Student: The target is a bacterial Fe-S oxidoreductase: MTKTIDPHRIDGIAITAANKCSFCKGSTCCAYFTHQIDGPRSMEDFDLLLWQISHLNTQVYKDSDGWFLLVNNRCLHVLPGGRCGIYETRPQVCRDHSNGDCEFEGPCGADDFELFFPSYESLLQYCRKRFKNWERRFKKPETKKAARAGA

The starting nanobody, numbered sequentially, is: QVQLQESGGGLVQAGDSLRLSCTTSGSTLGINAMGWFRQAPGEEREFGASINTDGSTKYADSVKGRFTISRDNAKNTVYLQMNSLKAEDTAVYYCAASQNFFGSSPKFFAYWGQGTQVTVSS

Predicted structure:
């Protein structure tokens, strides 16, 4: 009565309940990591975040737990086909991750992101809205007394 | 600064098939996922399908079994094969790109094409 599940094919091979773990690709936990940071408050804090998000694969988000850097890169141990090459000895964070939770949700559900900055420009626009003097945030050059130290 | 261009839309009858194409140009540095979204008049954009650079795919429930996303890296092109089309599939279809390997919300996609109209008549 139950039909073979086959709207999804990989290289002409039907994906069924019996073989789906062998073709599981892209465990979401293997495609990024996050690092919690102190919540930015000042224009200087956000200027530092702009520098960080200037780097490839680096994004920033906020959820109910706080602010995070998000780095989109593939785990060294992911094999072709999405399997973990060190499965039996993988770090605890990987063991705690449920296979059923989040094929597409990332570090939290899409609705749980309070702020998400997919690009440099998105964070820049946020800064401009948040701080009326954003364009004047830069520090003045040091005076001549301090310049002796830089010679 | 990736640029995305869709093609292949048009008018078809219910039950027909169409293949949409999305060609990328410019820099794809840091692009880790490509997706197709659609928007019917008066509606919000909704997720259709996505494909990561590792080949993994995800589909909205409304299109599973009928639509297939695929990629040809040699042609810098992502395809959406749409079979068994229904009147409710009528929409403007948008190609989008993301630095994330995850996510089906439009918020995760920083780059968008202009869209191509698909109209399915009964």
């Amino acid at each position: 009565m139950t039909k073979t599940i086959d709207p999804h094919r990989i290289d002409g091979i039907a994906i069924t309940a019996a073989n789906k773990c062998s073709f599981c690709k892209g465990s979401t936990c293997c495609a990024y990591f996050t690092h919690q940071i102190d919540g930015p408050r000042s224009m200087e804090d956000f200027d530092l975040l702009l520098w960080q998000i200037s780097h490839l694969n680096t994004q920033v988000y906020k959820d109910s737990d706080g602010w995070f850097l998000l780095v989109n890169n593939r785990c060294l141990h992911v094999l072709p086909g999405g399997r973990c090459g060190i499965y039996e000895t993988r770090p605890q964070v990987c063991r705690d991750h449920s296979n059923g939770d989040c094929e597409f949700e990332g570090p939290c559900g899409a609705d749980d992101f309070e702020l998400f900055f997919p690009s440099y420009e998105s964070l820049l626009q946020y800064c401009r809205k948040r701080f009326k003097n954003w364009e004047r945030r830069f520090k003045k050059p040091e005076t001549k007394k301090a310049a002796r130290a830089g010679a | 600064q990736v640029q995305l261009q869709e093609s292949g839309g048009g008018l078809v009858q219910a039950g027909d098939s169409l293949r949409l194409s999305c060609t990328t140009s410019g820099s794809t540095l840091g692009i880790n996922a490509m997706g197709w979204f659609r928007q019917a008049p008066g509606e919000e954009r909704e997720f259709g399908a996505s494909i990561n650079t590792d080949g993994s795919t995800k589909y909205a429930d409304s299109v599973k079994g009928r639509f297939t996303i695929s990629r040809d890296n040699a042609k810098n092109t992502v395809y959406l094969q749409m079979n068994s089309l229904k009147a409710e599939d009528t929409a403007v279809y948008y190609c989008a790109a993301s630095q994330n390997f995850f996510g089906s919300s439009p918020k995760f996609f920083a780059y968008w094409g202009q869209g191509t109209q698909v109209t399915v008549s009964s």

Tutor: All structures and outcomes here are computed, not measured, with each effect coming from a comparison of predicted interfaces.

Student: True or false: L29D would boost the binder's predicted affinity.

Tutor: False; it stays about level. In CDR1, aspartate rests against target L56 just as leucine does. The starting design remains the template.

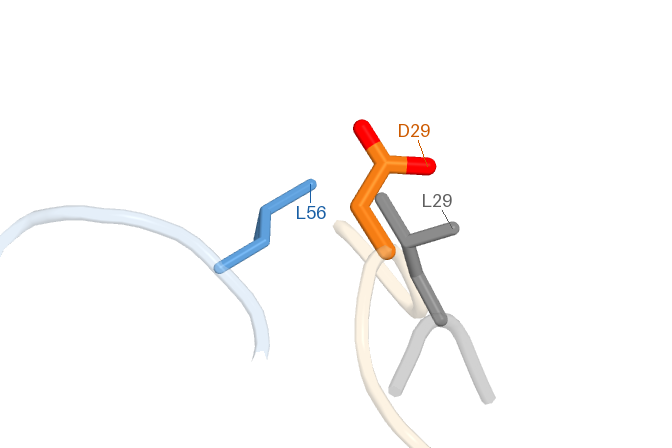
L29D beside target L56, with the old side chain gray, the new one orange and the target blue. These views use one predicted model apiece and draw its polar contacts as dashes; a bond that most other predictions lack is treated as absent in the text.

Student: Does predicted binding rise after N32H/F102L?

Tutor: No, it falls. In the template, N32 in CDR1 hydrogen-bonds to target N57, and F102 in CDR3 packs against target T28, Y32 and P107. The variant has no reliable pose, and either mutation could be responsible.

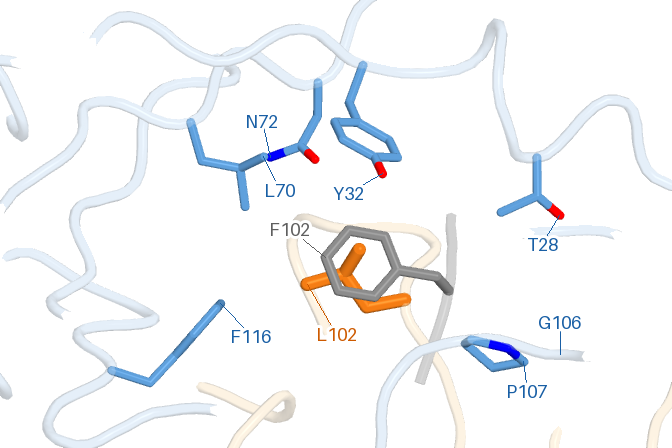
F102L near target T28, Y32 and P107.

Student: How does Y59L/N100K look for binding?

Tutor: Poor; modelled binding deteriorates sharply, and the pose is uncertain. Binder Y59 in CDR2 has no stable contact, but N100 in CDR3 hydrogen-bonds to target Q59 and N72. A long, charged lysine may be unable to replace that compact amide.

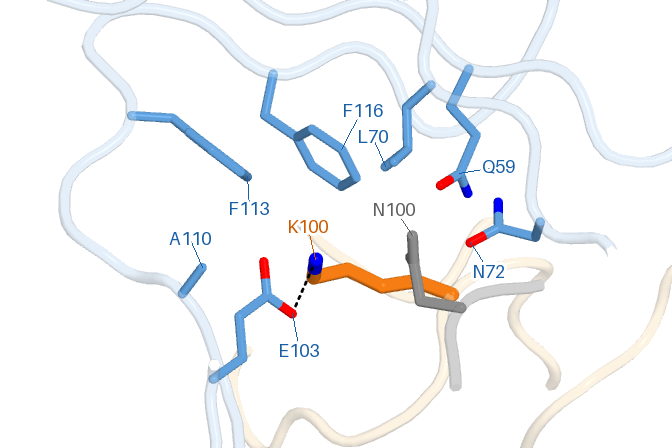
N100K near target Q59 and N72.

Student: Does S56T/F102L show enhanced affinity over the template?

Tutor: No, predicted affinity is diminished, with no dependable pose. Binder S56 in CDR2 makes no lasting contact, so suspicion falls on F102L, where leucine offers less packing surface than the ring.

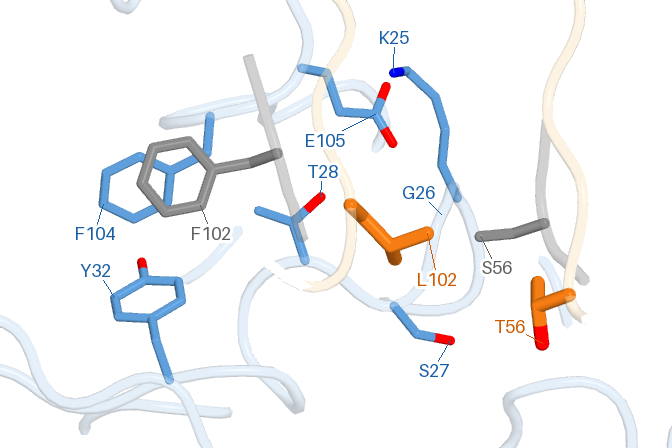
S56T/F102L near target T28 and Y32.

Student: Does Q99L/N100W sacrifice binding strength?

Tutor: Yes, a great deal in the prediction, and no clear pose emerges. Binder Q99 hydrogen-bonds to the backbone of target N57 and P118, which leucine's side chain cannot do. Bulky tryptophan also replaces the N100 amide, so both losses may count.

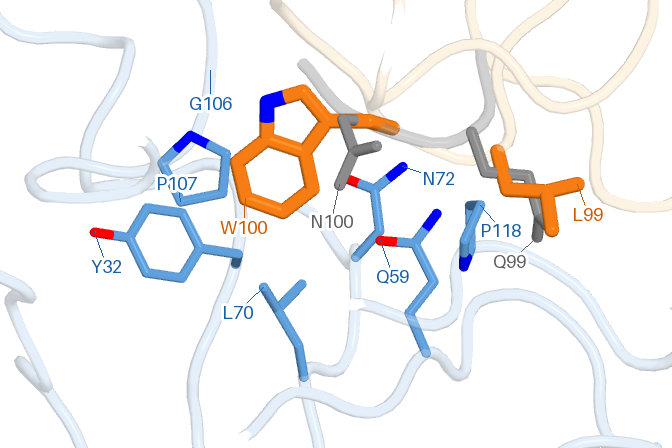
Q99L/N100W near target Q59, N72 and P118.

Student: If the binder carried T53I/F102K, would binding get stronger?

Tutor: No, it is expected to weaken greatly, with the pose unresolved. Binder T53 in CDR2 has no regular target partner, while F102K puts a charge where a ring packs, the likelier problem.

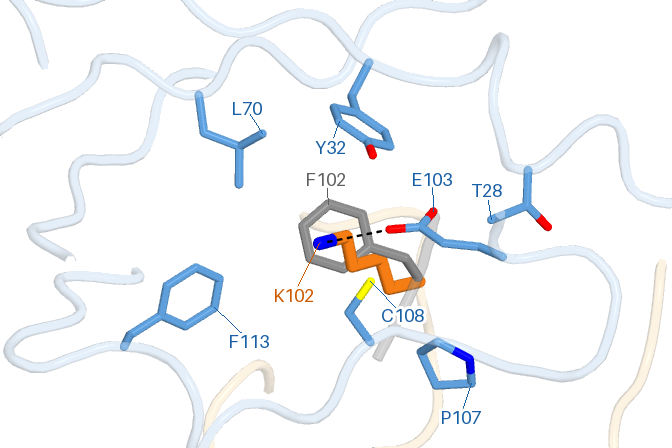
F102K near target T28, Y32 and P107.

Student: True or false: G55D would boost affinity.

Tutor: False; computed affinity stays level. Neither residue at this CDR2 position holds a contact with the target, and the template is unchanged.

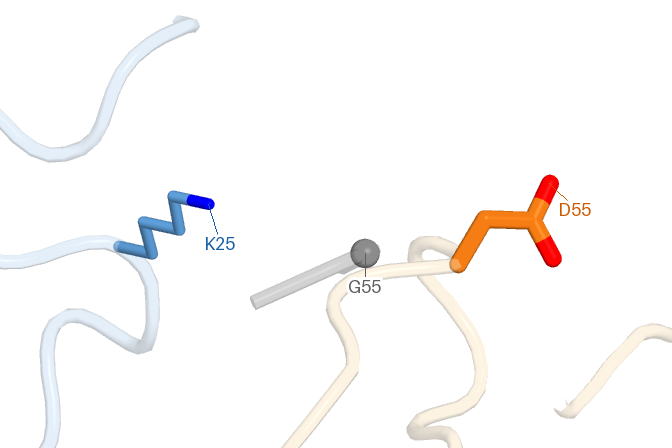
G55D near target K25.

Student: Does binding rise after F101W?

Tutor: Yes, it is predicted to rise. Binder F101 in CDR3 packs against target A31, N72, N73 and R74. Tryptophan keeps all but N73 and adds a hydrogen bond to the N72 backbone, plausibly through the ring NH that phenylalanine lacks. Binder D54 also reaches target R74. This becomes the template.

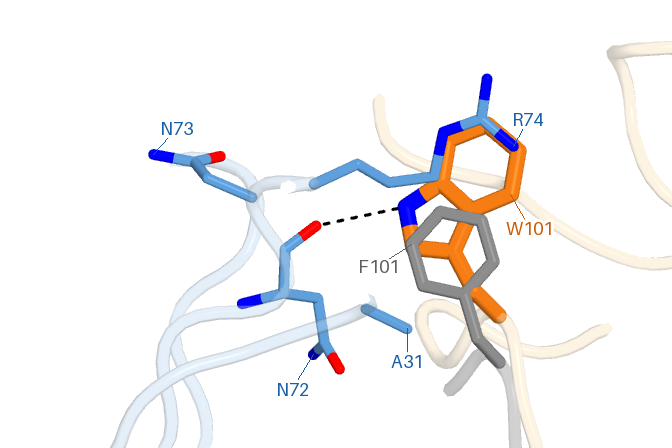
F101W among target A31, N72, N73 and R74.

Student: How does N100K/S104D look?

Tutor: Poor; predicted binding is much worse, without a trustworthy pose. Binder S104 only grazes target F104, so losing the N100 bonds to target Q59 and N72 is again the stronger suspect.

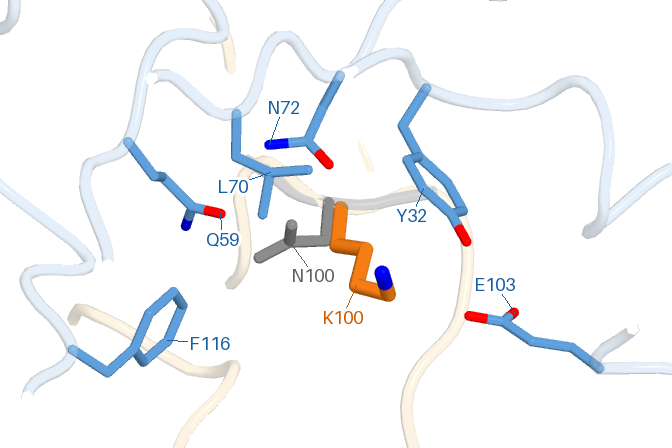
N100K beside target Q59, L70 and N72.

Student: Does F108L show enhanced affinity over the template?

Tutor: No, it is diminished in the model. Binder F108 in CDR3 lies against target F113 and F116; the smaller leucine touches A110 and F116 instead. The pose shifts, parting binder D54 from target R74 and binder F102 from target Y32.

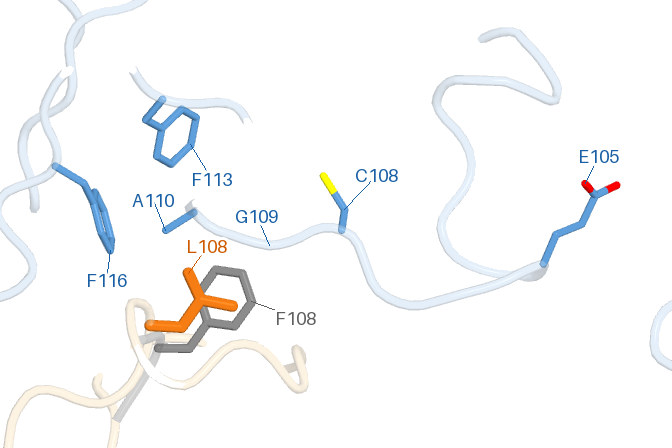
F108L near target A110, F113 and F116.

Student: Does G30D sacrifice binding strength?

Tutor: Yes, predicted strength drops. Binder G30 in CDR1 brushes target L56 and N57, and aspartate brushes only L56. Binder K58 gains a salt bridge to target E105, and Q99 a hydrogen bond to the target T58 backbone, so the contacts don't explain the drop.

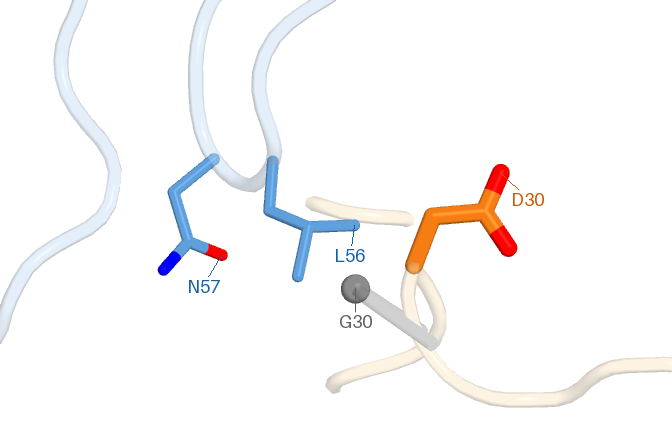
G30D beside target L56 and N57.

Student: If the binder carried S105L/F108L, would binding get stronger?

Tutor: Yes, it is predicted to strengthen. Binder S105 in CDR3 hardly reaches target A110, whereas leucine packs against target E105, A110 and D111. The backbones of binder S104 and L105 now hydrogen-bond to the E105 backbone. Binder L108 rests on target P107 and F116, and binder K107 joins it on F116, though D54 leaves target R74. Since F108L alone does worse, S105L appears to make the difference, perhaps by anchoring the loop. Both enter the template.

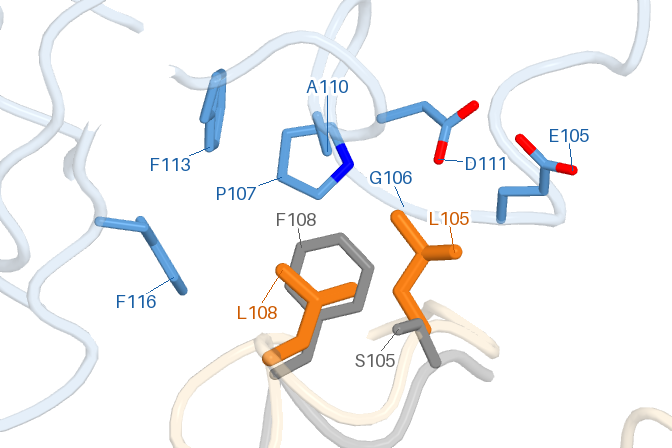
S105L/F108L near target E105, P107, A110, D111 and F116.

Student: True or false: L29D would boost this template's affinity.

Tutor: False; modelled affinity goes down. Aspartate still touches target L56, but the backbone bond from binder S104 to target E105 disappears, as does binder K107's packing on target F116. New links from binder K58 to target E105 and from Q99 to target N72 apparently don't compensate. A neutral mutation can become costly in another template.

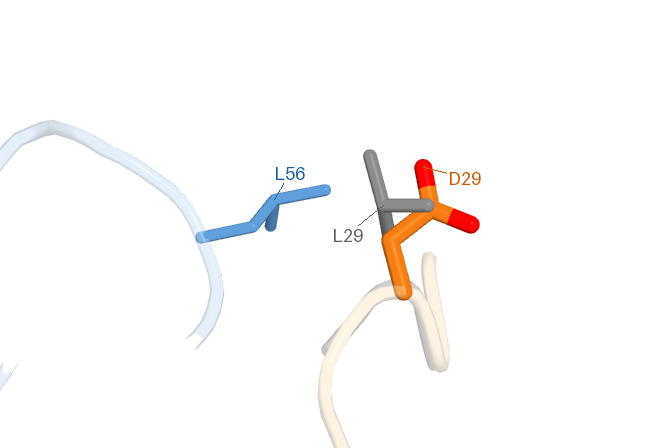
L29D next to target L56.

Student: Does binding rise after S104M?

Tutor: No, computed binding falls. Binder S104 packs on target F104 and forms backbone bonds with both F104 and E105. Methionine engages only E105, and binder L105 loses target D111, although Q99 gains packing on target N57. A small residue may let the backbones fit more closely.

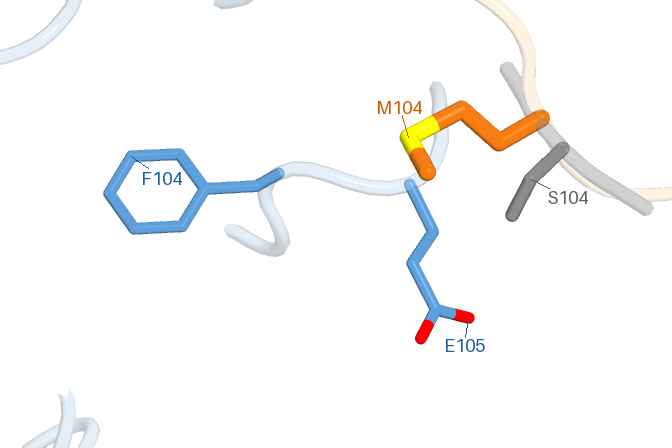
S104M beside target F104 and E105.

Student: How does L29T/F102R look?

Tutor: Poor; expected binding deteriorates severely, and the placement is unreliable. Threonine shortens the side chain touching target L56, and charged arginine replaces the ring now lying against target G26, T28 and A31. Their effects can't be separated.

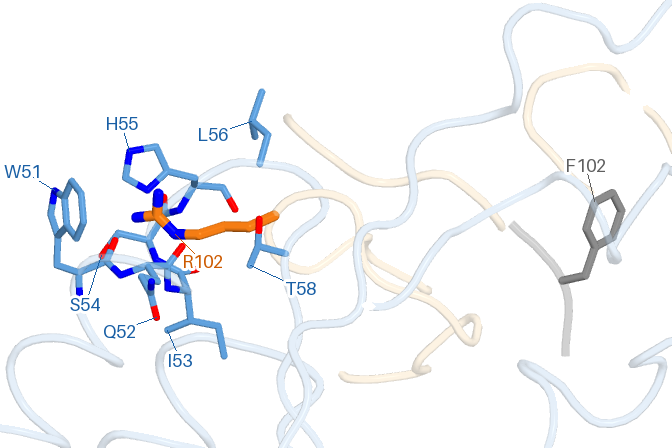
F102R laid onto the template's pose, near target W51, H55 and L56.

Student: Does F102R/G103E show enhanced affinity over the template?

Tutor: No, it is greatly diminished in the prediction, with no settled pose. Besides losing the ring, it replaces binder G103, which skims target F104, E105 and G106. Glutamate there might crowd that stretch or repel E105.

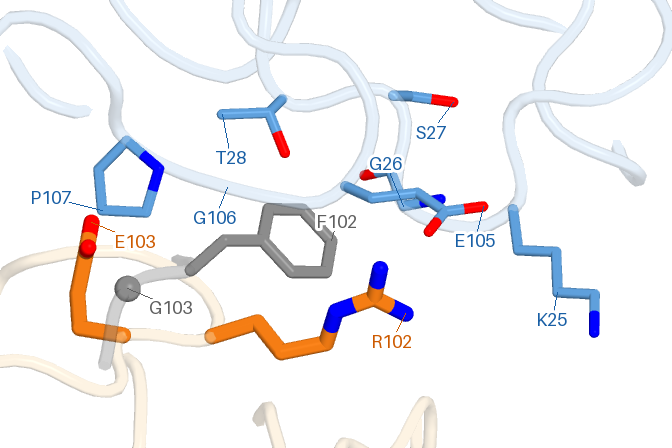
F102R/G103E near target T28, E105 and G106.

Student: Does A33L/F109Y sacrifice binding strength?

Tutor: No, predicted strength improves. Neither binder position, 33 in CDR1 or 109 in CDR3, steadily touches the target before or after, so contacts give no explanation. One or both may support the loops. The template takes both.

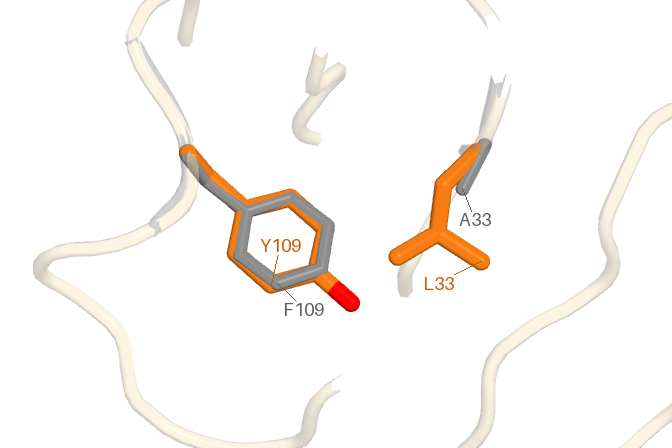
A33L/F109Y, with no target residue close enough to draw.

Student: If the binder carried F102A/G103L, would binding get stronger?

Tutor: No, it is expected to weaken sharply, leaving no credible pose. In this template, binder F102 packs against target A31, Y32, E103, G106 and P107. Alanine removes the ring, while leucine adds bulk where G103 passes target F104 through G106.

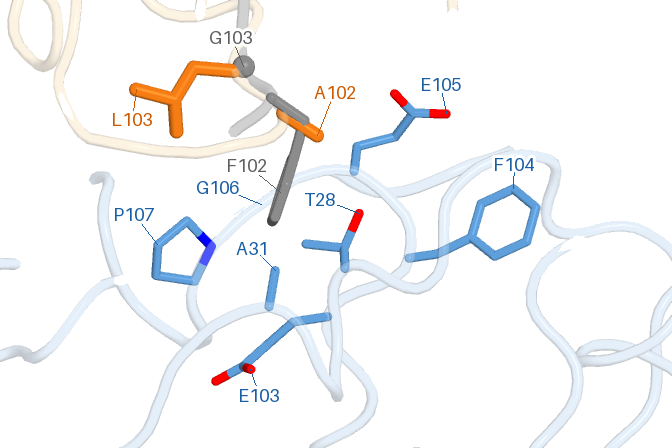
F102A/G103L near target A31, F104, G106 and P107.

Student: Which design is best overall?

Tutor: The one carrying A33L/F101W/S105L/F108L/F109Y: QVQLQESGGGLVQAGDSLRLSCTTSGSTLGINLMGWFRQAPGEEREFGASINTDGSTKYADSVKGRFTISRDNAKNTVYLQMNSLKAEDTAVYYCAASQNWFGSLPKLYAYWGQGTQVTVSS

Its predicted binding is far better than the start's, though confidence in the interface is only moderate.

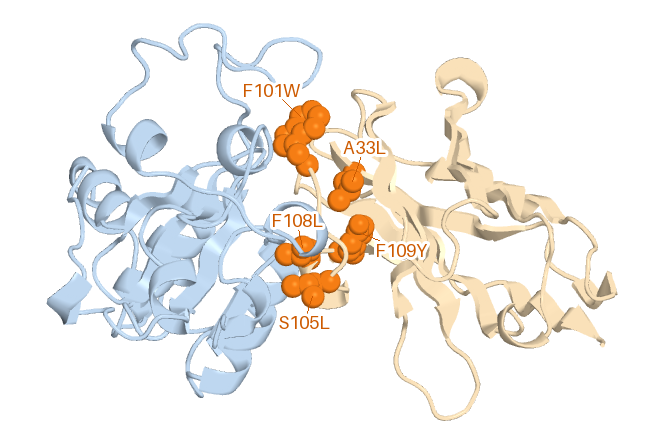
The final complex, with the target pale blue, the binder pale orange and side chains that differ from the start as orange spheres.

Student: What does this target want from a binder?

Tutor: The predictions favor a CDR3 that combines hydrogen bonding with close packing. Binder Q99 and N100 supply amides for target N57, P118, Q59 and N72. W101 offers a ring and a hydrogen-bond donor near target N72, and F102 a ring against target Y32 and P107. Every variant replacing N100 or F102 does worse, though each carries a second mutation.

They also favor small residues at binder 103 and 104 and leucine at 105, along target F104 and E105. Leucine at 108 does well only alongside L105, and L33 with Y109 helps without touching the target. At the edges, binder L29, N32, D54 and framework F47 meet target L56, N57, R74 and F104, respectively.

The predictions argue against charged or smaller side chains at binder 102, lysine or tryptophan at 100, methionine at 104, and aspartate at 29 or 30.